Client: Which surface of the target does this binder cover? The target is a YDG domain-containing protein from Agaricales, and the binder is a 64-residue minibinder.

Target sequence: MTMEQMRKRFSQDTDLYNPRLMGSDPRFGDIPGVRVGATFETRADCAAKGIHKALVAGISGSATEGARSICVSSAYEDDKDEGDTITYTGTGGKRDSFSGDGPQVSDQTFEHRDNAALKRSCETGKPVRVVRGPNPQSKYASVSGYRYDGLYIVKKAYMSKGKRGLDVCRYELQRVPGQPAIPVKRGWDGA

Starting binder sequence: SMTYAERRAEIKRRKRTILRAIDAYDASGGSPRIQRRVERLSRQLQRFRRRNGFLTYPGDPDDQ

This is the structural model for those sequences.
Amino acid sequence: MTMEQMRKRFSQDTDLYNPRLMGSDPRFGDIPGVRVGATFETRADCAAKGIHKALVAGISGSATEGARSICVSSAYEDDKDEGDTITYTGTGGKRDSFSGDGPQVSDQTFEHRDNAALKRSCETGKPVRVVRGPNPQSKYASVSGYRYDGLYIVKKAYMSKGKRGLDVCRYELQRVPGQPAIPVKRGWDGA
Amino acid sequence: SMTYAERRAEIKRRKRTILRAIDAYDASGGSPRIQRRVERLSRQLQRFRRRNGFLTYPGDPDDQ
Repeated sequence: MTMEQMRKRFSQDTDLYNPRLMGSDPRFGDIPGVRVGATFETRADCAAKGIHKALVAGISGSATEGARSICVSSAYEDDKDEGDTITYTGTGGKRDSFSGDGPQVSDQTFEHRDNAALKRSCETGKPVRVVRGPNPQSKYASVSGYRYDGLYIVKKAYMSKGKRGLDVCRYELQRVPGQPAIPVKRGWDGA
Repeated sequence: SMTYAERRAEIKRRKRTILRAIDAYDASGGSPRIQRRVERLSRQLQRFRRRNGFLTYPGDPDDQ
């Protein structure tokens, strides 16, 4: 291995846990009988199969053990979906917390249980199931309904300013290598 | 016991040390002594990563 190859290797942020060495906890990881790429018509269908138990919330898990799954959708304008990498925005700070619609009116915090759960996933390195729902701004989104896109690791969790100048919880996720490819929408022109 | 986040921070610190050693290798015009130091530091990092549950870099041997 040459010095230039070593420089390239050690300049990259490519260090991921080996999920095969993480010990067996059935709450984390793939759900038996649910293939990567499986599709679901509704959030209730995802919950019934155990892939994402929350019917409305984008984050499902516990603050003590971490997030088991997230749903990536168009709920937050600050999200970025690059397929194998996702910049994901936490929850909270909206006037109508039930619907999740409308602009952010107050800061998000890691004190919110769901935001703490995804932060805990960053601390433990345990995998998070990712479900993609509809999103006109993402070429990786499901056209209709929801698709299970496999396991991601939370590499970073931090506070940031959103587009409205209020604090958001932000998470950088990296897809575990060796999983089936994420489909791209046919004829994508959302540029 | 070291957390996942602390283990990642230690990996980043060791990577910076290796990168500085590569800079010294270049500045020396390719010193064989500095090259051996870079290779040793790289092997030490790979052992640390394996002991701490991280995936092997592509092209590196897996220990069974």

Consultant: It covers the target's N-terminal helix, including Met3, Met6, Arg7 and Phe10, the following loop around Asp15, and a patch near Glu123. The binder uses two helices and a trailing loop. Every structure and binding effect here is computed, with nothing measured.

Client: The first round is Leu55Pro. In the binder's loop, Leu55 shares a backbone hydrogen bond with target Leu16 and rests against Leu16, Tyr17, Asn18 and Pro177. What happens?

Consultant: The change is predicted to impair binding relative to the parent, meaning the best design so far. No reliable complex emerges. Proline lacks an amide hydrogen and restricts the backbone, which may unsettle the loop in this particular sequence.

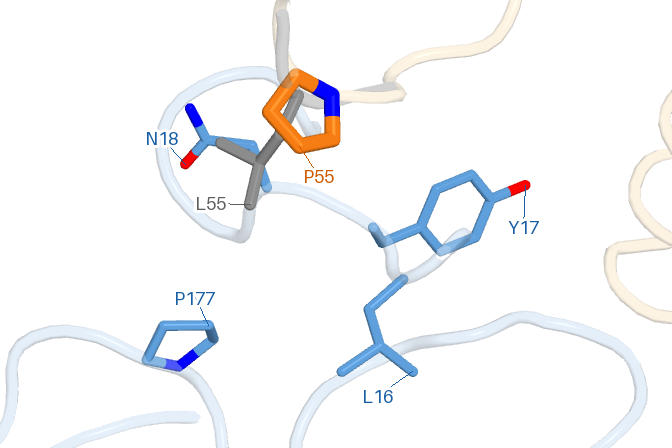
Leu55Pro near target Leu16, Tyr17, Asn18 and Pro177, with the old side chain gray, the new one orange and target residues blue. Each close-up shows one of several predicted models, with close polar atoms joined by dashes; some don't hold up in repeat predictions, and the text doesn't count them.

Client: What about Leu19Thr, in the binder's first helix? Leu19 lies against target Arg7 and Phe10.

Consultant: It is about level by the score, so the parent stays. Thr19 only grazes those residues, and binder Leu55 loses contact with target Tyr17. Close packing at position 19 seems dispensable.

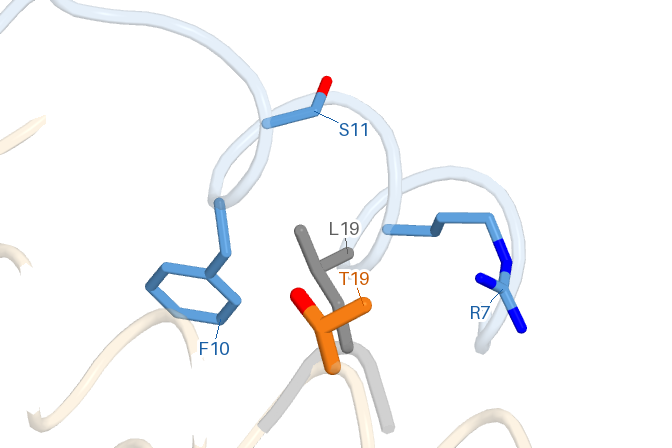
Leu19Thr beside target Arg7, Phe10 and Ser11.

Client: Next is Leu19Val/Tyr25Glu/Ser42Ile/Asn52Phe, across both helices. Besides Leu19's contacts, Tyr25 meets target Met3, Ser42 meets Phe10, and Asn52 brushes Tyr17.

Consultant: This variant is inferior by the score and cannot be placed with confidence. A charge beside the nonpolar target Met3, or crowding around Phe10, could be responsible, but the changes cannot be separated.

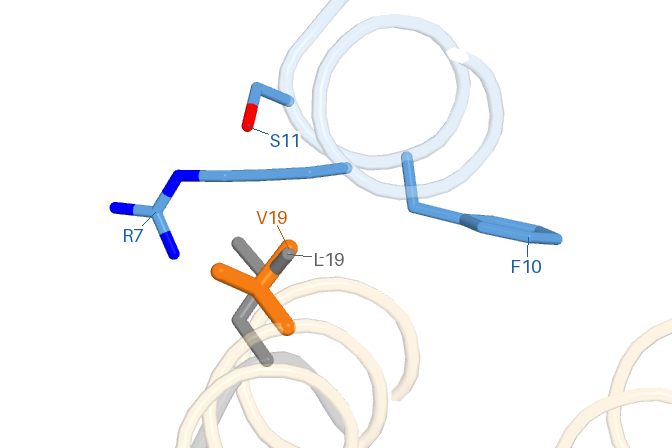
Leu19Val with target Arg7, Phe10 and Ser11.

Client: And Asp62Ala? Asp62, near the end of the binder's loop, has no lasting contact with the target.

Consultant: Predicted binding is essentially unchanged, and the change is not kept. Alanine finds no partner either, which probably explains the indifference.

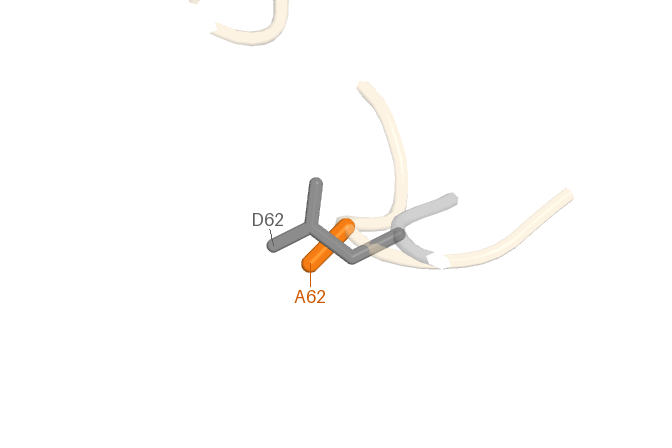
Asp62Ala, with no target residue near enough to draw.

Client: How does Lys15Gln fare? From the first helix, Lys15 leans on target Phe10, hydrogen-bonds to the Gln12 backbone and forms a salt bridge with Asp15.

Consultant: By the score it is inferior, and its placement is uncertain. Glutamine can donate hydrogen bonds but is neutral, so losing the charge opposite target Asp15 is a likely cause.

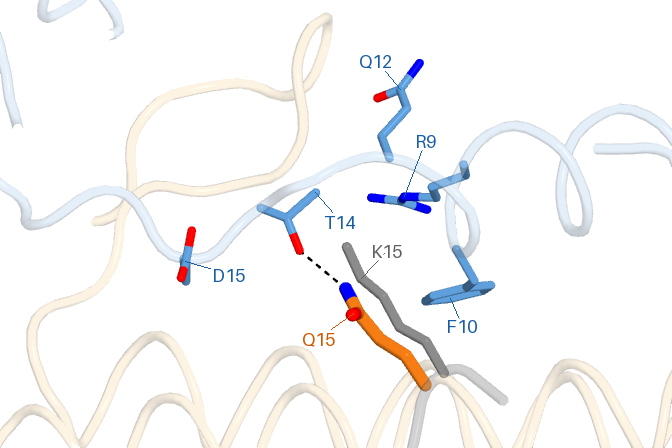
Lys15Gln among target Phe10, Gln12 and Asp15.

Client: Then comes Arg7Ala/Lys15His/Arg49Met/Leu55Pro. Binder Arg7, in the first helix, hydrogen-bonds to target Tyr17, and Arg49, in the second, pairs with Asp15. Lys15 and Leu55 make the contacts already described.

Consultant: Together these are predicted to impair binding. There is no dependable structure to inspect. The set withdraws positive charge around target Asp15 while stiffening the binder's loop, but no single change can be blamed.

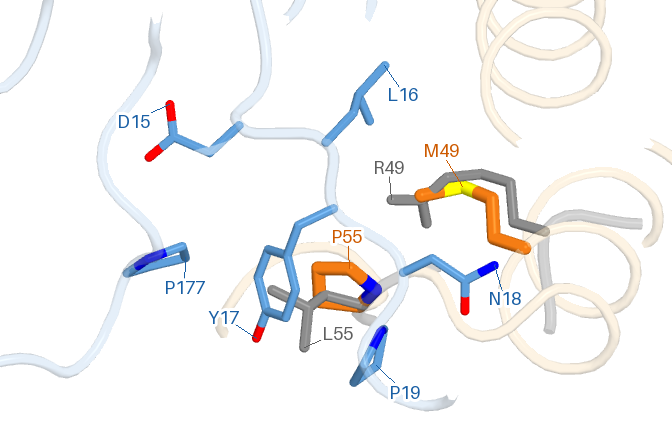
Leu55Pro and Arg49Met with target Asp15 through Pro19 and Pro177.

Client: What does Asp23Glu do? Asp23, in the first helix, forms a salt bridge with target Arg7.

Consultant: It roughly ties with the parent, which stays. The longer Glu23 keeps the charge but holds no steady contact, suggesting that this salt bridge contributes little.

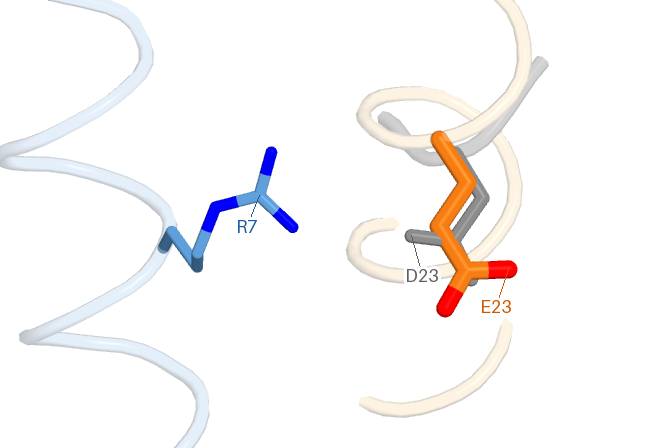
Asp23Glu opposite target Arg7.

Client: And Lys15Ala, replacing the lysine that reaches target Phe10, Gln12 and Asp15?

Consultant: Alanine is inferior by the score, and no convincing bound arrangement appears. It offers neither reach nor charge. Since glutamine also falls short, the position seems to need a long, positive side chain.

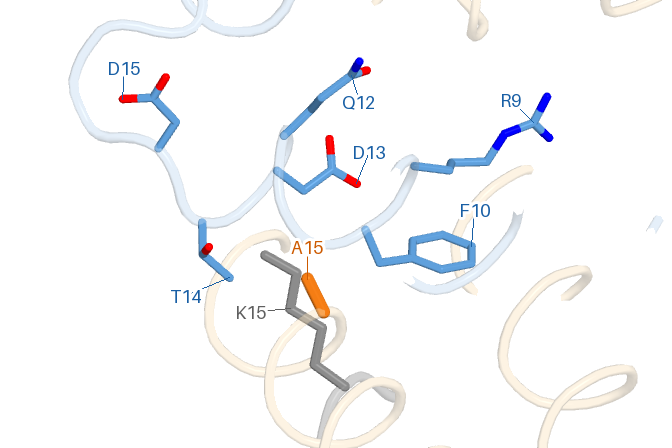
Lys15Ala near target Phe10, Gln12 and Asp15.

Client: What about Arg49Met alone, replacing the second helix's salt bridge to target Asp15?

Consultant: It is predicted to improve binding greatly and becomes the parent. Met49 lies against target Asp15, and binder Ala5 gains packing and a backbone hydrogen bond with target Glu123. However, binder Phe54 loses contact with target Asp15 and Leu16, Leu55 loses Tyr17, and binder Arg8 approaches the like-charged target Lys155. Perhaps packing suffices at position 49 because binder Lys15 already supplies a countercharge, but these mixed shifts do not explain so large a gain.

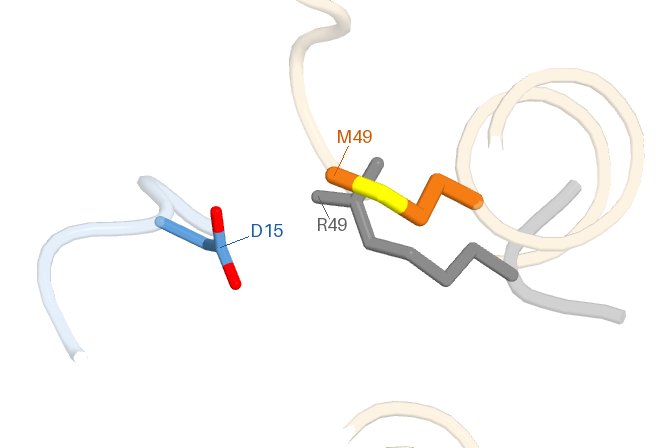
Arg49Met beside target Asp15.

Client: On that parent, how does Val38Glu/Met49Phe/Phe54Tyr/Tyr57Phe do? Val38 touches target Met3, and Met49 touches Asp15. In the loop, Phe54 meets Tyr17, while Tyr57 rests on Arg9 and Phe10 and hydrogen-bonds to Asp15.

Consultant: It is far inferior by the score, with no trustworthy placement. Phe57 lacks the hydroxyl for that hydrogen bond, and Glu38 puts charge into a nonpolar contact. Either could matter, as could the other changes.

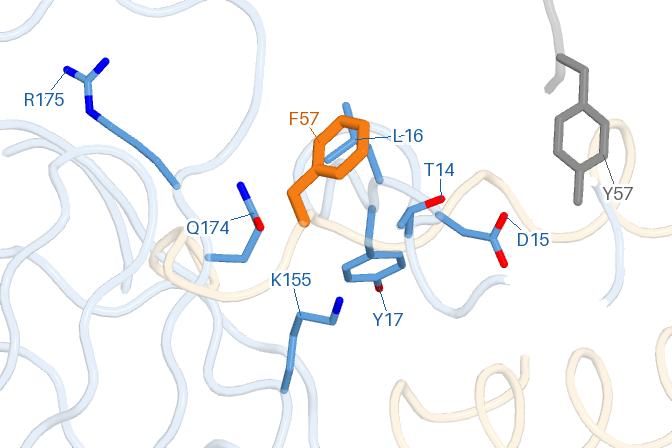
Tyr57Phe laid onto the earlier design's pose, with target residues including Asp15, Leu16 and Tyr17.

Client: What about Leu55Pro with Met49 present? Here Leu55 has its backbone bond to target Leu16 and touches Leu16 and Pro177.

Consultant: The change is predicted to impair binding severely. The complex is again uncertain, so Met49 apparently does not compensate for the altered loop.

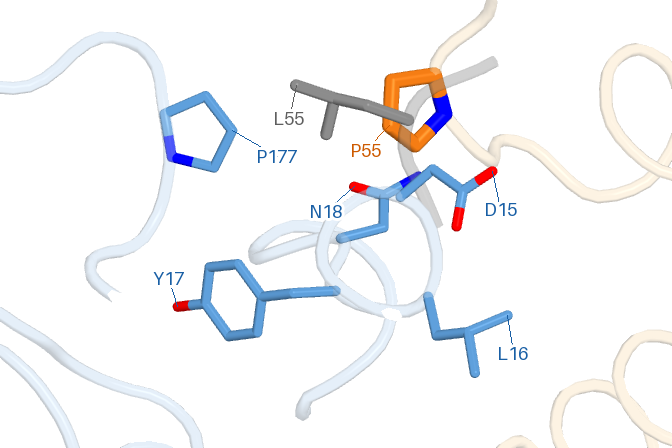
Leu55Pro alongside target Asp15 through Asn18 and Pro177.

Client: And Lys12Leu/Glu39Tyr/Leu55Pro/Pro58Ala? Leu55 sits as before, Glu39 in the second helix skims target Met6, and Lys12 and Pro58 have no stable target partner in this parent.

Consultant: The result is far inferior by the score and gives no reliable contacts. Leu55Pro alone does comparable harm to this parent, so it may account for the loss. The other changes do not rescue it.

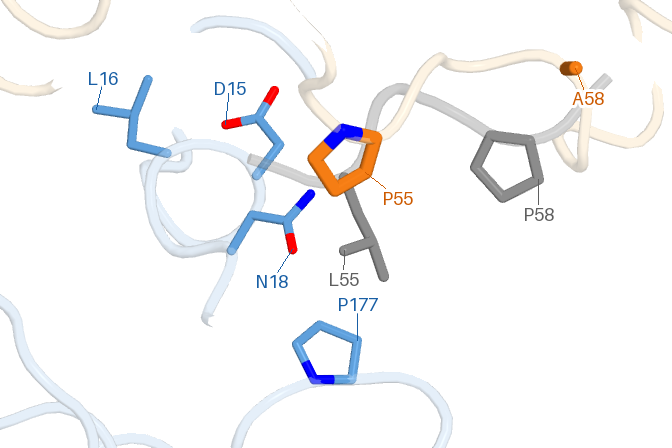
Leu55Pro and Pro58Ala with target Asp15, Leu16, Asn18 and Pro177.

Client: The next round is Arg7Ala/Met49Arg/Leu55Pro/Pro61Asp. Binder Arg7 bonds to target Tyr17, Met49 touches Asp15, Leu55 holds Leu16 and Pro177, and Pro61 in the loop has no steady contact.

Consultant: This combination is superior by the score and becomes the parent. Arg49 regains its salt bridge with target Asp15, and Pro55 settles against Tyr17 and Pro19. Neither Ala7 nor Asp61 holds the target. Binder Tyr4 gives up target Tyr17 and a backbone bond with Glu123, instead hydrogen-bonding to the Leu16 backbone and nestling against Asn18 and Leu21.

Only Arg7Ala and Pro61Asp distinguish this design from the first round's variant, so one or both make the proline acceptable. Removing the bulky arginine may free room around target Tyr17, though no round isolates that effect.

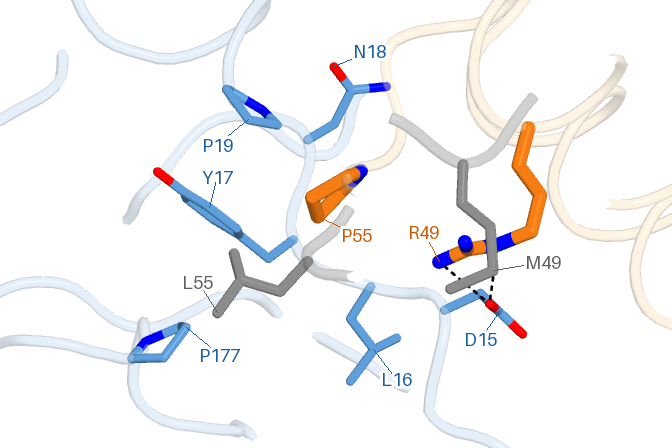
Leu55Pro and Met49Arg with target Asp15 through Pro19 and Pro177.

Client: What happens with Ala5Gln/Ile11Val/Gln35Asn/Tyr57Ala? Ala5 grazes target Glu123, Ile11 meets Asp15, Gln35 meets Met3, and Tyr57 engages Arg9, Phe10 and Asp15.

Consultant: These are predicted to impair binding greatly. Gln5 gains a hydrogen bond to the backbone of target Cys122 and lies against Glu123, while Val11 and Asn35 keep their positions' contacts. Ala57, however, scarcely reaches target Arg9, and binder Pro58 loses its backbone bond to that residue. Losing the tyrosine's ring and hydroxyl is the likeliest cause, although it is not tested alone.

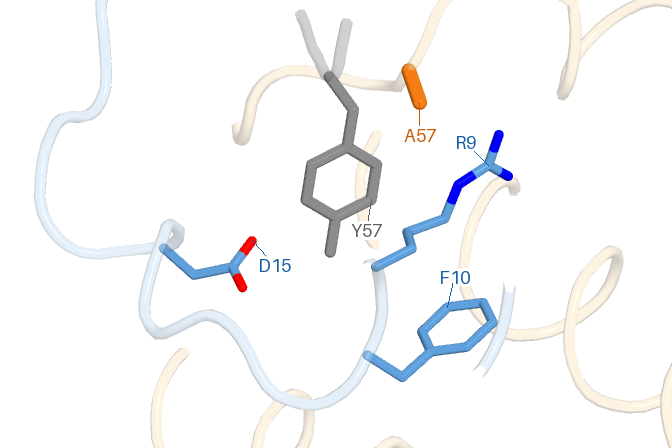
Tyr57Ala facing target Arg9, Phe10 and Asp15.

Client: How does Asp23Glu fare in this parent, where Asp23 still pairs with target Arg7?

Consultant: The score hardly moves, and the parent is retained. Glu23 makes only glancing contact with that arginine, again suggesting an expendable salt bridge.

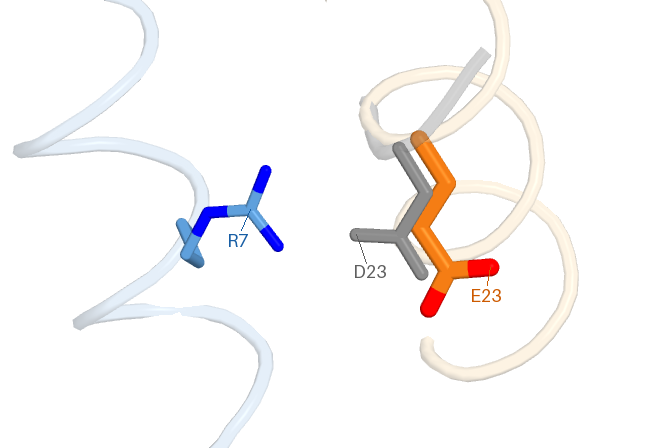
Asp23Glu next to target Arg7.

Client: And Ala7Pro? Ala7 sits in the binder's first helix without a steady target contact.

Consultant: Proline is far inferior by the score, and no credible complex results. Unlike arginine or alanine, it cannot donate a helical backbone hydrogen bond, so it probably distorts the stretch carrying binder Tyr4 and Arg8.

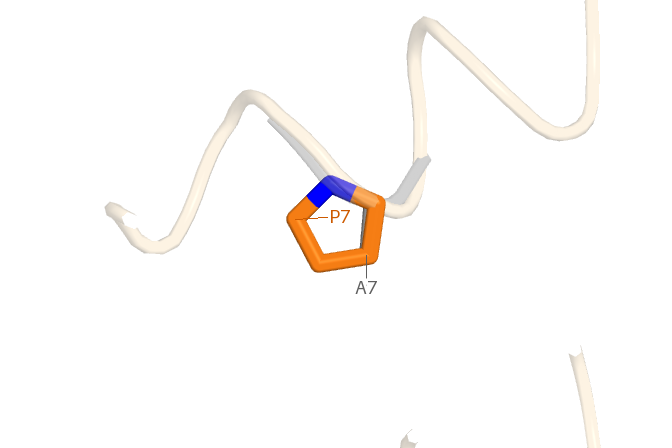
Ala7Pro laid onto the earlier design's pose, with no target residue close enough to draw.

Client: Which design is best overall?

Consultant: The one from round thirteen, which differs from the start by Arg7Ala/Leu55Pro/Pro61Asp. It is far superior to the start by the score, and its interface is predicted with confidence.

Final binder sequence: SMTYAEARAEIKRRKRTILRAIDAYDASGGSPRIQRRVERLSRQLQRFRRRNGFPTYPGDDDDQ

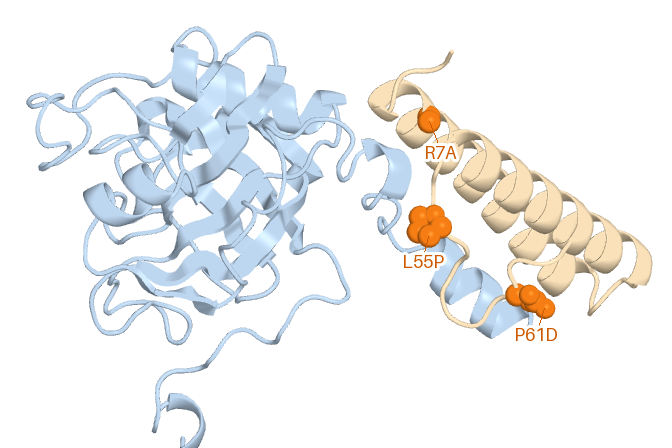
The whole final complex, with the target pale blue, the binder pale orange and side chains that differ from the start as orange spheres.

Client: So what does this target want from a binder?

Consultant: The predictions favor surrounding target Phe10 and Asp15. That means a long, positive side chain at binder position 15 and probably tyrosine at 57, offering both a ring and a hydroxyl. Position 49 can meet Asp15 with methionine or arginine, depending on the surrounding sequence. Binder Ile18, Ile22, Tyr25, Val38 and Leu45 supply nonpolar cover for the target's helix, while Tyr4 and Arg8 hydrogen-bond to its loop, though none is tested individually.

Proline at binder position 55 is favored only in the design that also has Ala7, Arg49 and Asp61. Threonine at 19, glutamate at 23 and alanine at 62 make little difference. The predictions argue against neutral replacements for Lys15, proline at position 7 and, less certainly, trimming Tyr57 or placing acidic side chains against target Met3.